The target was the Arabidopsis thaliana BTB/POZ domain-containing protein At4g08455.

Target sequence: MRCISCREEYLPRNAGTCKECYVEAGETEEELKREIDDLKAKVAFLRLSSSLDHGTSSTSRSFTDVVLIASEDNAGSPPIPAHKSVLVSRSPVFKAMLENEMEESLSGTIKISDVSYDALRTFVYYLYTAEACLDEQMACDLLVMSEKYQVKHLKSYCERFLVTKLSPDNSLMTYAFAHQHNAKHVLDAALSQIVENMDKLTKREEYMELVEKDPRLIVEIYEAYLSKQVNTAAGGTSTSKTS

Starting nanobody, numbered sequentially along the chain: EVQLVESGGGLVQPGGSLRLSCAASRFHFSKYAMYWVRQAPGKGLEWVSEISQDGSTTKYPDSVKGRFTISRDNAKNTLYLQMNSLRPEDTAVYYCAAGSHRPFSPTKQYLDYRGQGTLVTVSS

Modelled complex:
């Protein structure tokens, strides 16, 4: 009997896998588990979450030098203290804003319109920790903010979450959202869902709204659908000719 | 710096005209449906006009239809509102806004970008 992994002949103890490959896979798994634990410890060391988790003491020696204010409704939302060094290191947009003697650099205040306090607070927490507690709405809000402030790591994080929430029912609007914000991973996943469910989705109210509001998106959907049909009809041996 | 900047507001007599402009920067203007919204003193936001991404479709509420014209220039990243036959009830702060598609709240209008507004006063 030959091992399916190394192709070496062995006695049939472990069907399809020889003893040596089975032991090697187990050792590799243990090495990866140790590497993961080591990386987790490094992340815990580098994380700055303690400087943001204490909202009760403004007298802390946290050395914050800037505040962010969510001004969505002109409500008196609390200022969010932060460090310019963290903002600049995570975002080219904050770098340009804070290094060029702009009003925000001189005043120490960054006003951000059209964002809730909760979304802004979660956004800032991510800049410090690389973590955010997401739901569907928060993931969309943070994806928009990540595009505005060019925070690629957060954009990828939100995209992965949104792909897990993708379904035929939300695929049209998810496609349109991803197209607006250049969220390619979400865009491609949503397009695949649409193409696979085309006959049901073209009957939906959302489809007709997109035809009226943004017909270019509909053209792109149909071009993808036709490309799939051509590849299927032609026997699909090469994809280099279909782009 | 803000991504939408309105201009062209001012004081005008009833029956007069104004043209508002909105300069867009640092986002993909042509991917967004654009809106004018207004807020009269002590009132909530009122939708005034909508234009599709390519400019081919425009919409107005009955209160301004026939008097206001929205347009856009995607090459210049600029939105316009031509306001004719102005009335005292048109007095408001006018905001330029960019609309977003949202997959989990499809009936809620999300405005991803909104300017700081320009004041229009219609009075004798």
């Amino acid at each position: 009997m030959r091992c399916i992994s190394c192709r070496e002949e062995y006695l049939p103890r472990n069907a399809g896998t020889c003893k040596e490959c089975y032991v090697e896979a187990g050792e590799t798994e243990e090495e990866l588990k140790r590497e993961i634990d080591d990386l987790k410890a490094k992340v815990a060391f580098l994380r700055l979450s303690s400087s943001l988790d204490h909202g009760t003491s403004s007298t802390s020696r946290s050395f914050t030098d800037v505040v962010l204010i969510a001004s969505e409704d002109n409500a008196g939302s609390p200022p969010i203290p932060a460090h310019k060094s963290v903002l600049v290191s995570r975002s080219p947009v904050f770098k340009a804003m804070l290094e060029n003697e702009m009003e925000e650099s001189l005043s120490g205040t960054i006003k951000i319109s059209d964002v809730s306090y909760d979304a802004l607070r979660t956004f800032v927490y991510y800049l410090y920790t690389a973590e955010a507690c997401l739901d569907e709405q928060m993931a969309c809000d943070l994806l928009v903010m990540s595009e505005k402030y060019q925070v690629k790591h957060l954009k990828s994080y939100c995209e992965r979450f949104l792909v897990t929430k993708l379904s035929p029912d939300n695929s049209l609007m998810t496609y349109a959202f991803a197209h607006q914000h250049n969220a390619k991973h979400v865009l491609d996943a949503a397009l695949s869902q649409i193409v696979e469910n085309m006959d049901k989705l073209t009957k939906r109210e959302e489809y007709m709204e997109l035809v009226e509001k943004d017909p270019r998106l509909i053209v792109e959907i149909y071009e993808a659908y036709l490309s799939k049909q051509v590849n299927t009809a032609a026997g699909g041996t090469s994809t280099s000719k279909t782009s | 710096e803000v991504q939408l900047v309105e201009s062209g507001g001012g004081l005008v007599q009833p029956g007069g005209s104004l043209r508002l402009s909105c300069a867009a920067s640092r986002f993909h203007f042509s991917k967004y449906a654009m809106y004018w919204v207004r807020q009269a003193p002590g009132k909530g936001l009122e939708w005034v006009s909508e234009i599709s991404q390519d400019g081919s479709t425009t919409k107005y509420p009955d209160s301004v239809k026939g008097r206001f014209t929205i347009s856009r220039d995607n090459a210049k990243n600029t939105l316009y509102l031509q306001m004719n036959s102005l009335r005292p009830e048109d007095t408001a702060v006018y905001y330029c806004a960019a609309g977003s598609h949202r997959p989990f709240s499809p009936t809620k209008q999300y405005l991803d970008y909104r300017g700081q507004g320009t004041l229009v006063t219609v009075s004798s």

All structures and binding outcomes described here were computed, not measured.

## Variant 1: T57H

The mutation T57H replaced a threonine in the binder's CDR2 that only grazed target E212. Predicted binding was essentially unchanged, and the starting design remained the baseline. H57 made no stable contact with the target. Elsewhere, binder D54 gained a salt bridge to target R216 while binder E50 lost one to target K213, changes that may have offset each other.

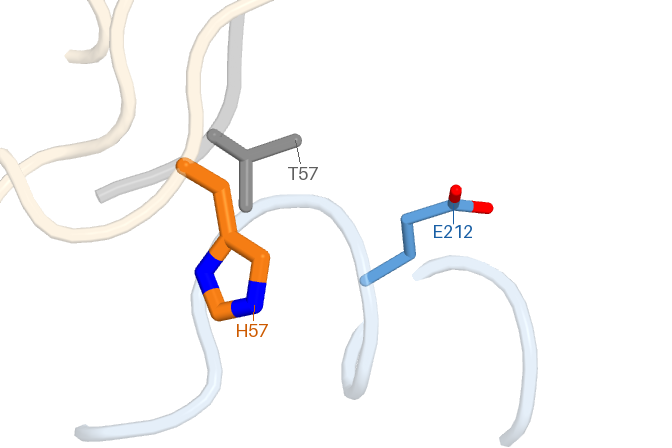
T57H beside target E212, with the old side chain in gray, the new one in orange and the target in blue. The close-ups each come from a single predicted structure, whose polar contacts are dashed; some don't hold up in repeat predictions, and the text doesn't count them.

## Variant 2: T57N

The same threonine, marginally in contact with target E212, was changed to asparagine. Predicted affinity fell, and the mutation was dropped. N57 packed against E212, but binder Y32 lost its contacts with target H181, and binder G99 its backbone hydrogen bond to target Q180. These losses probably outweighed the local gain.

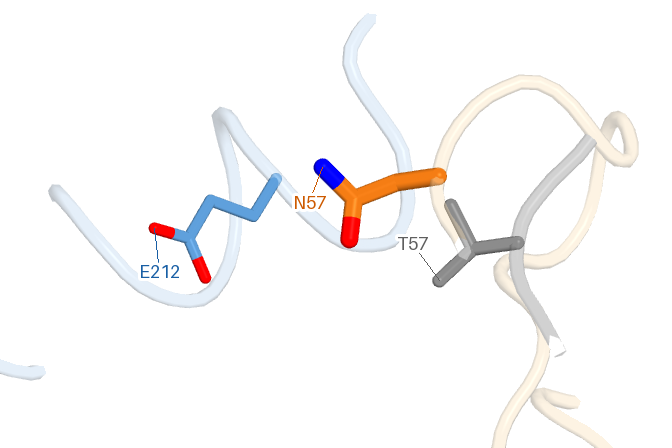
T57N beside target E212.

## Variant 3: T57Y

T57Y put a tyrosine in place of the threonine that brushed target E212. By the model, this variant was more likely to bind, and it became the baseline. Y57 packed against target E212 and K213. Its large ring probably reached the aliphatic parts of these side chains better than threonine, histidine or asparagine could.

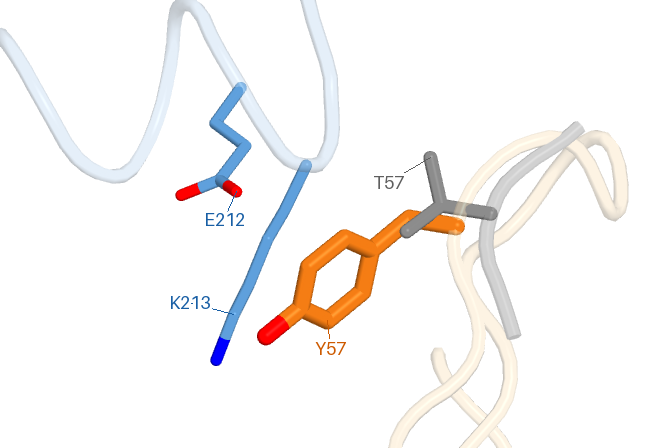
T57Y with target E212 and K213.

## Variant 4: F104W

Binder F104, in CDR3, lay against target E136, L162, K165 and N170 before its mutation to tryptophan. Predicted binding was weaker, so F104 stayed. W104 kept those neighbors and added target C140, but binder R102 lost its packing on C140, as did binder Y110 on target Q137. The bulkier ring may have displaced other parts of the loop.

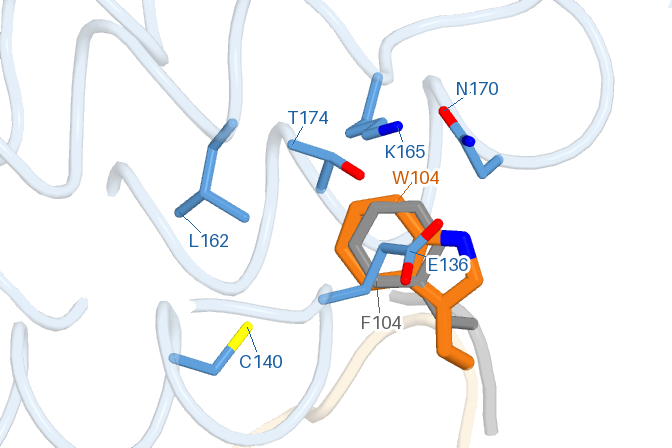
F104W among target E136, C140, L162, K165, N170 and T174.

## Variant 5: S52D

S52D introduced a negative charge at a CDR2 serine that rested against target K213. Predicted affinity fell sharply, and the baseline was kept. D52 hardly contacted K213, and the salt bridge from binder E50 to that lysine disappeared, along with the packing of binder Y57 on target E212. Despite the nearby lysine, another carboxylate was probably unfavorable in a region that already held binder E50 and target E212 and D214.

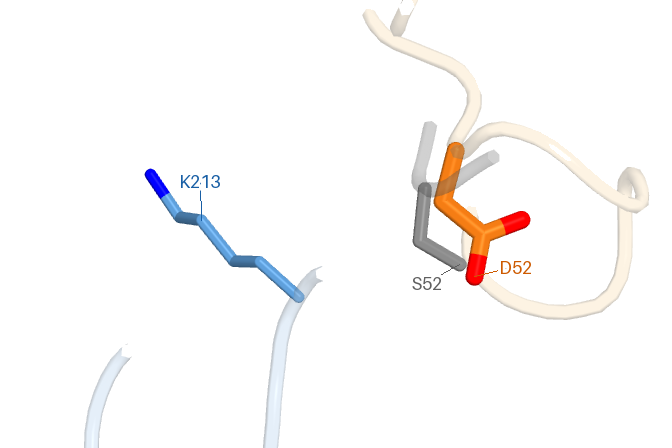
S52D beside target K213.

## Variant 6: L111N

Binder L111, a CDR3 residue in only glancing contact with target D114, was mutated to asparagine. The variant was less likely to bind, by the model, and was set aside. N111 had no persistent target contact, and binder Y32 and S52 lost their packing on target H181 and K213, respectively. The effect was probably indirect, with the small polar side chain supporting the loop less well than leucine.

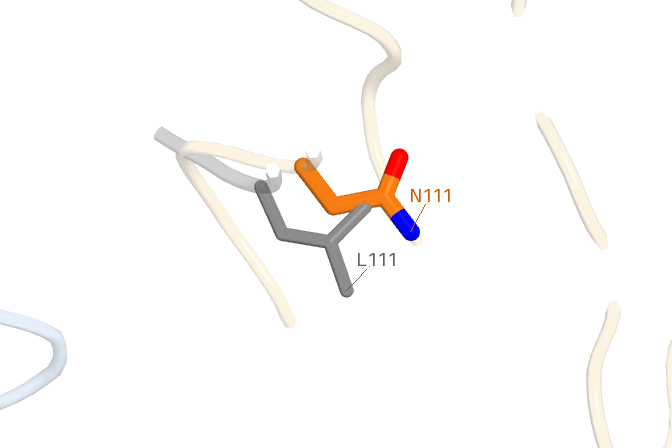
L111N, with no target residue near enough to be drawn.

## Variant 7: L111F

L111F exchanged the same leucine, at the fringe of target D114, for phenylalanine. Predicted affinity rose, and the mutation joined T57Y in the baseline. The contacts did not explain the gain: F111 also only grazed D114, and some interactions elsewhere were lost. Taken with L111N, the result suggested that hydrophobic bulk here may help to shape CDR3.

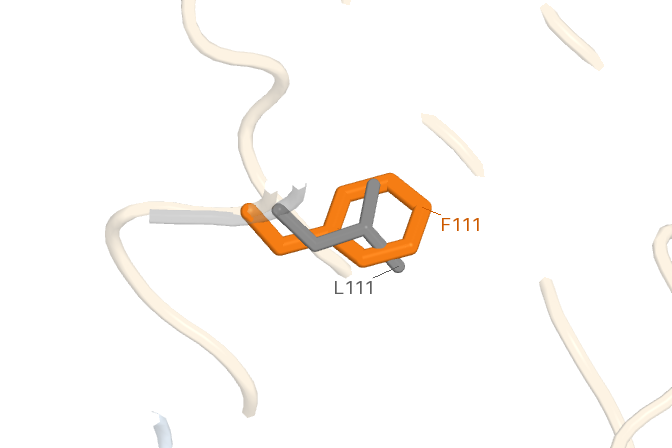
L111F, with no target residue within drawing range.

## Variant 8: F104N

In the new baseline, binder F104 packed against target E136, C140, L162 and N170. Its mutation to asparagine made predicted binding much weaker and was not retained. The variant could not be placed reliably on the target, so no new contacts could be assigned. Since tryptophan had also fared worse, this site appeared to prefer a hydrophobic side chain of about phenylalanine's size.

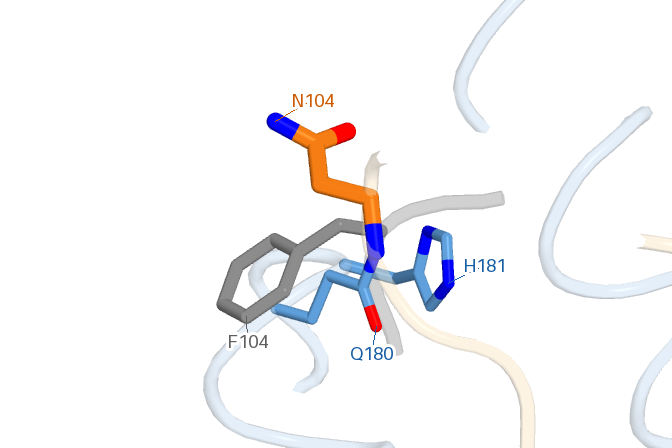
F104N, with the baseline binder superimposed on the variant's pose and target Q180 and H181 drawn.

## Variant 9: H101M

H101M altered a CDR3 histidine that lay against target A176, F177 and Q180 and hydrogen-bonded to Q180 through its backbone. Predicted affinity held about level, and the baseline did not change. M101 preserved these interactions and also reached target M173, while binder Y110 lost its contacts with target Q137. The added hydrophobic packing may have been just enough to balance that loss.

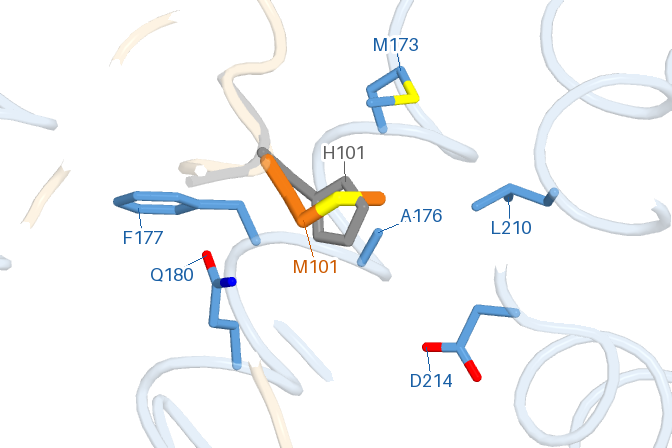
H101M among target M173, A176, F177, Q180, L210 and D214.

## Variant 10: R102N

Binder R102, in CDR3, formed a salt bridge with target D141 and packed against target C140 and F177. With asparagine in its place, the design was far less likely to bind, by the model, and arginine was kept. The prediction gave no dependable binding arrangement. A short, neutral side chain could presumably supply neither the charge pairing nor the packing of arginine's long stem.

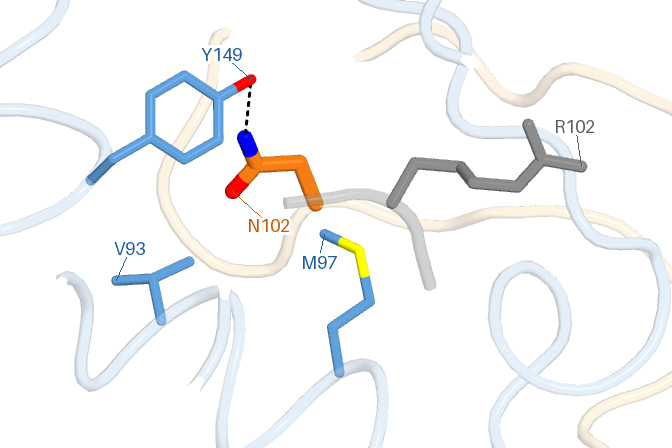
R102N, with the baseline binder superimposed on the variant's pose and target V93, M97 and Y149 drawn.

## Variant 11: H101Y

H101Y placed tyrosine at the CDR3 position where histidine contacted target A176, F177 and Q180. Predicted binding was stronger, and the mutation was carried into the baseline. Y101 kept the earlier interactions, added packing against target M173, L210, D214 and L217, and hydrogen-bonded to D214. Its ring probably filled the hydrophobic space between these helical segments, while its hydroxyl offered a polar contact that methionine could not.

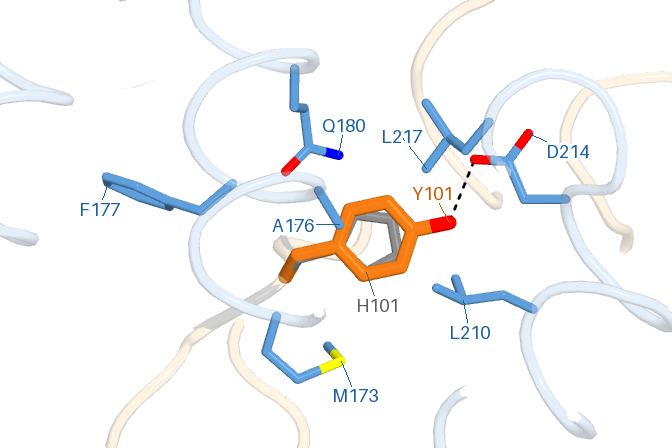
H101Y among target M173, A176, F177, Q180, L210, D214 and L217.

## Variant 12: Y57D

Binder Y57, which lay against target E212 and K213, was mutated to aspartate. Predicted affinity fell, and tyrosine was retained. D57 lost the packing and brought a negative charge close to E212, while binder Q53 and Y101 lost their hydrogen bonds to target D214. Charge repulsion and removal of the ring probably both contributed.

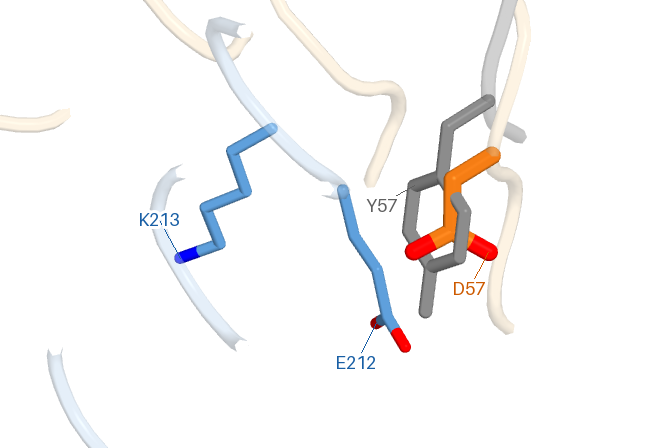
Y57D with target E212 and K213.

## Variant 13: Q53Y

Q53Y replaced a CDR2 glutamine that both packed against and hydrogen-bonded to target D214. By the model, the variant was less likely to bind, and it was not adopted. Y53 rested on target D214 and R216 but lacked the hydrogen bond, and binder S52 no longer packed against target K213. Glutamine's polar contact appeared to be worth more here than extra aromatic surface.

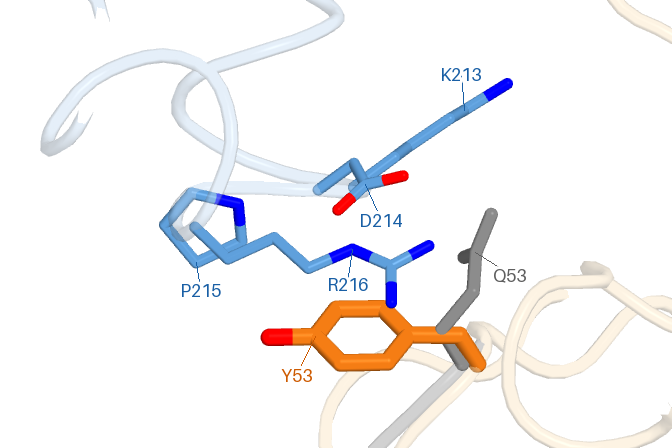
Q53Y with target K213, D214, P215 and R216.

## Variant 14: Y32D

Binder Y32, in CDR1, packed against target Q180 and hydrogen-bonded to target H181. When it was mutated to aspartate, predicted affinity fell steeply, and the baseline stood. D32 hydrogen-bonded to Q180 but reproduced neither tyrosine interaction, and neighboring binder K31 lost its contacts with target H179 and Q180. The ring probably helped to seat this stretch of CDR1 against the end of the target helix.

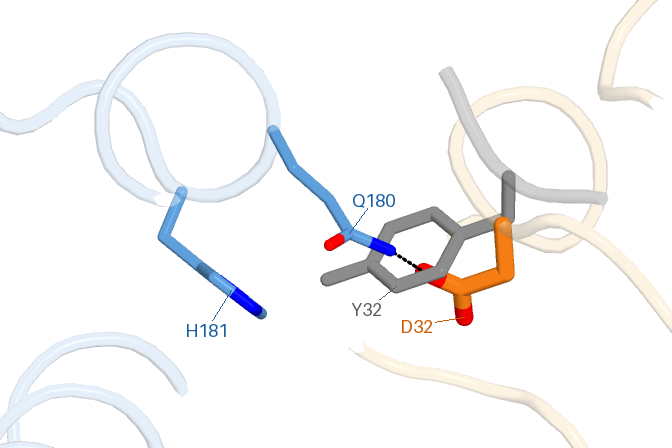
Y32D with target Q180 and H181.

## Final design and predicted preferences

The best design was variant 11, which carried T57Y, H101Y and L111F. Its predicted binding was much stronger than that of the starting nanobody, and its interface was modelled with confidence.

Final sequence: EVQLVESGGGLVQPGGSLRLSCAASRFHFSKYAMYWVRQAPGKGLEWVSEISQDGSYTKYPDSVKGRFTISRDNAKNTLYLQMNSLRPEDTAVYYCAAGSYRPFSPTKQYFDYRGQGTLVTVSS

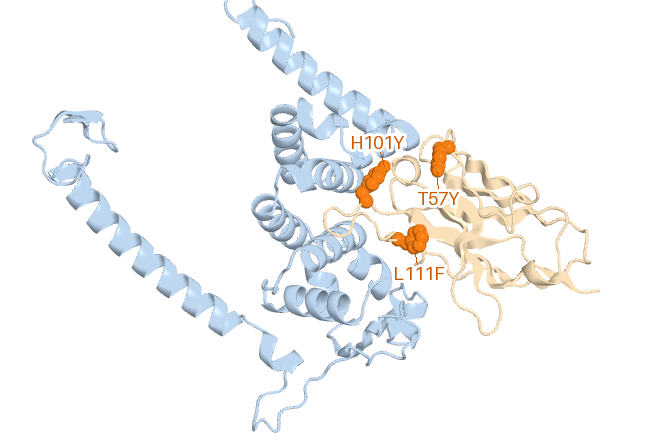
The final complex, with the target in pale blue, the binder in pale orange and the side chains that differ from the start as orange spheres.

The predictions favored a binder whose CDR3 covered the target's largely hydrophobic helical surface around C140, M173 and F177. Tyrosine suited binder position 101, where it reached target L210, D214 and L217. Position 102 favored a long, positive arginine paired with target D141, and position 104 favored phenylalanine over both a larger ring and a small amide. Binder P103 packed on the same surface but was not varied. Phenylalanine was also preferred at binder position 111, despite little direct contact.

Around this core, the predictions favored tyrosine at binder position 32, against target Q180 and H181. Facing target E212, K213 and D214, they favored a CDR2 with a small neutral serine at 52, a hydrogen-bonding glutamine at 53 and tyrosine at 57. The binder changes to avoid, by the model, were aspartate at 32, 52 or 57, asparagine at 57, 102, 104 or 111, and added aromatic bulk at 53 or 104.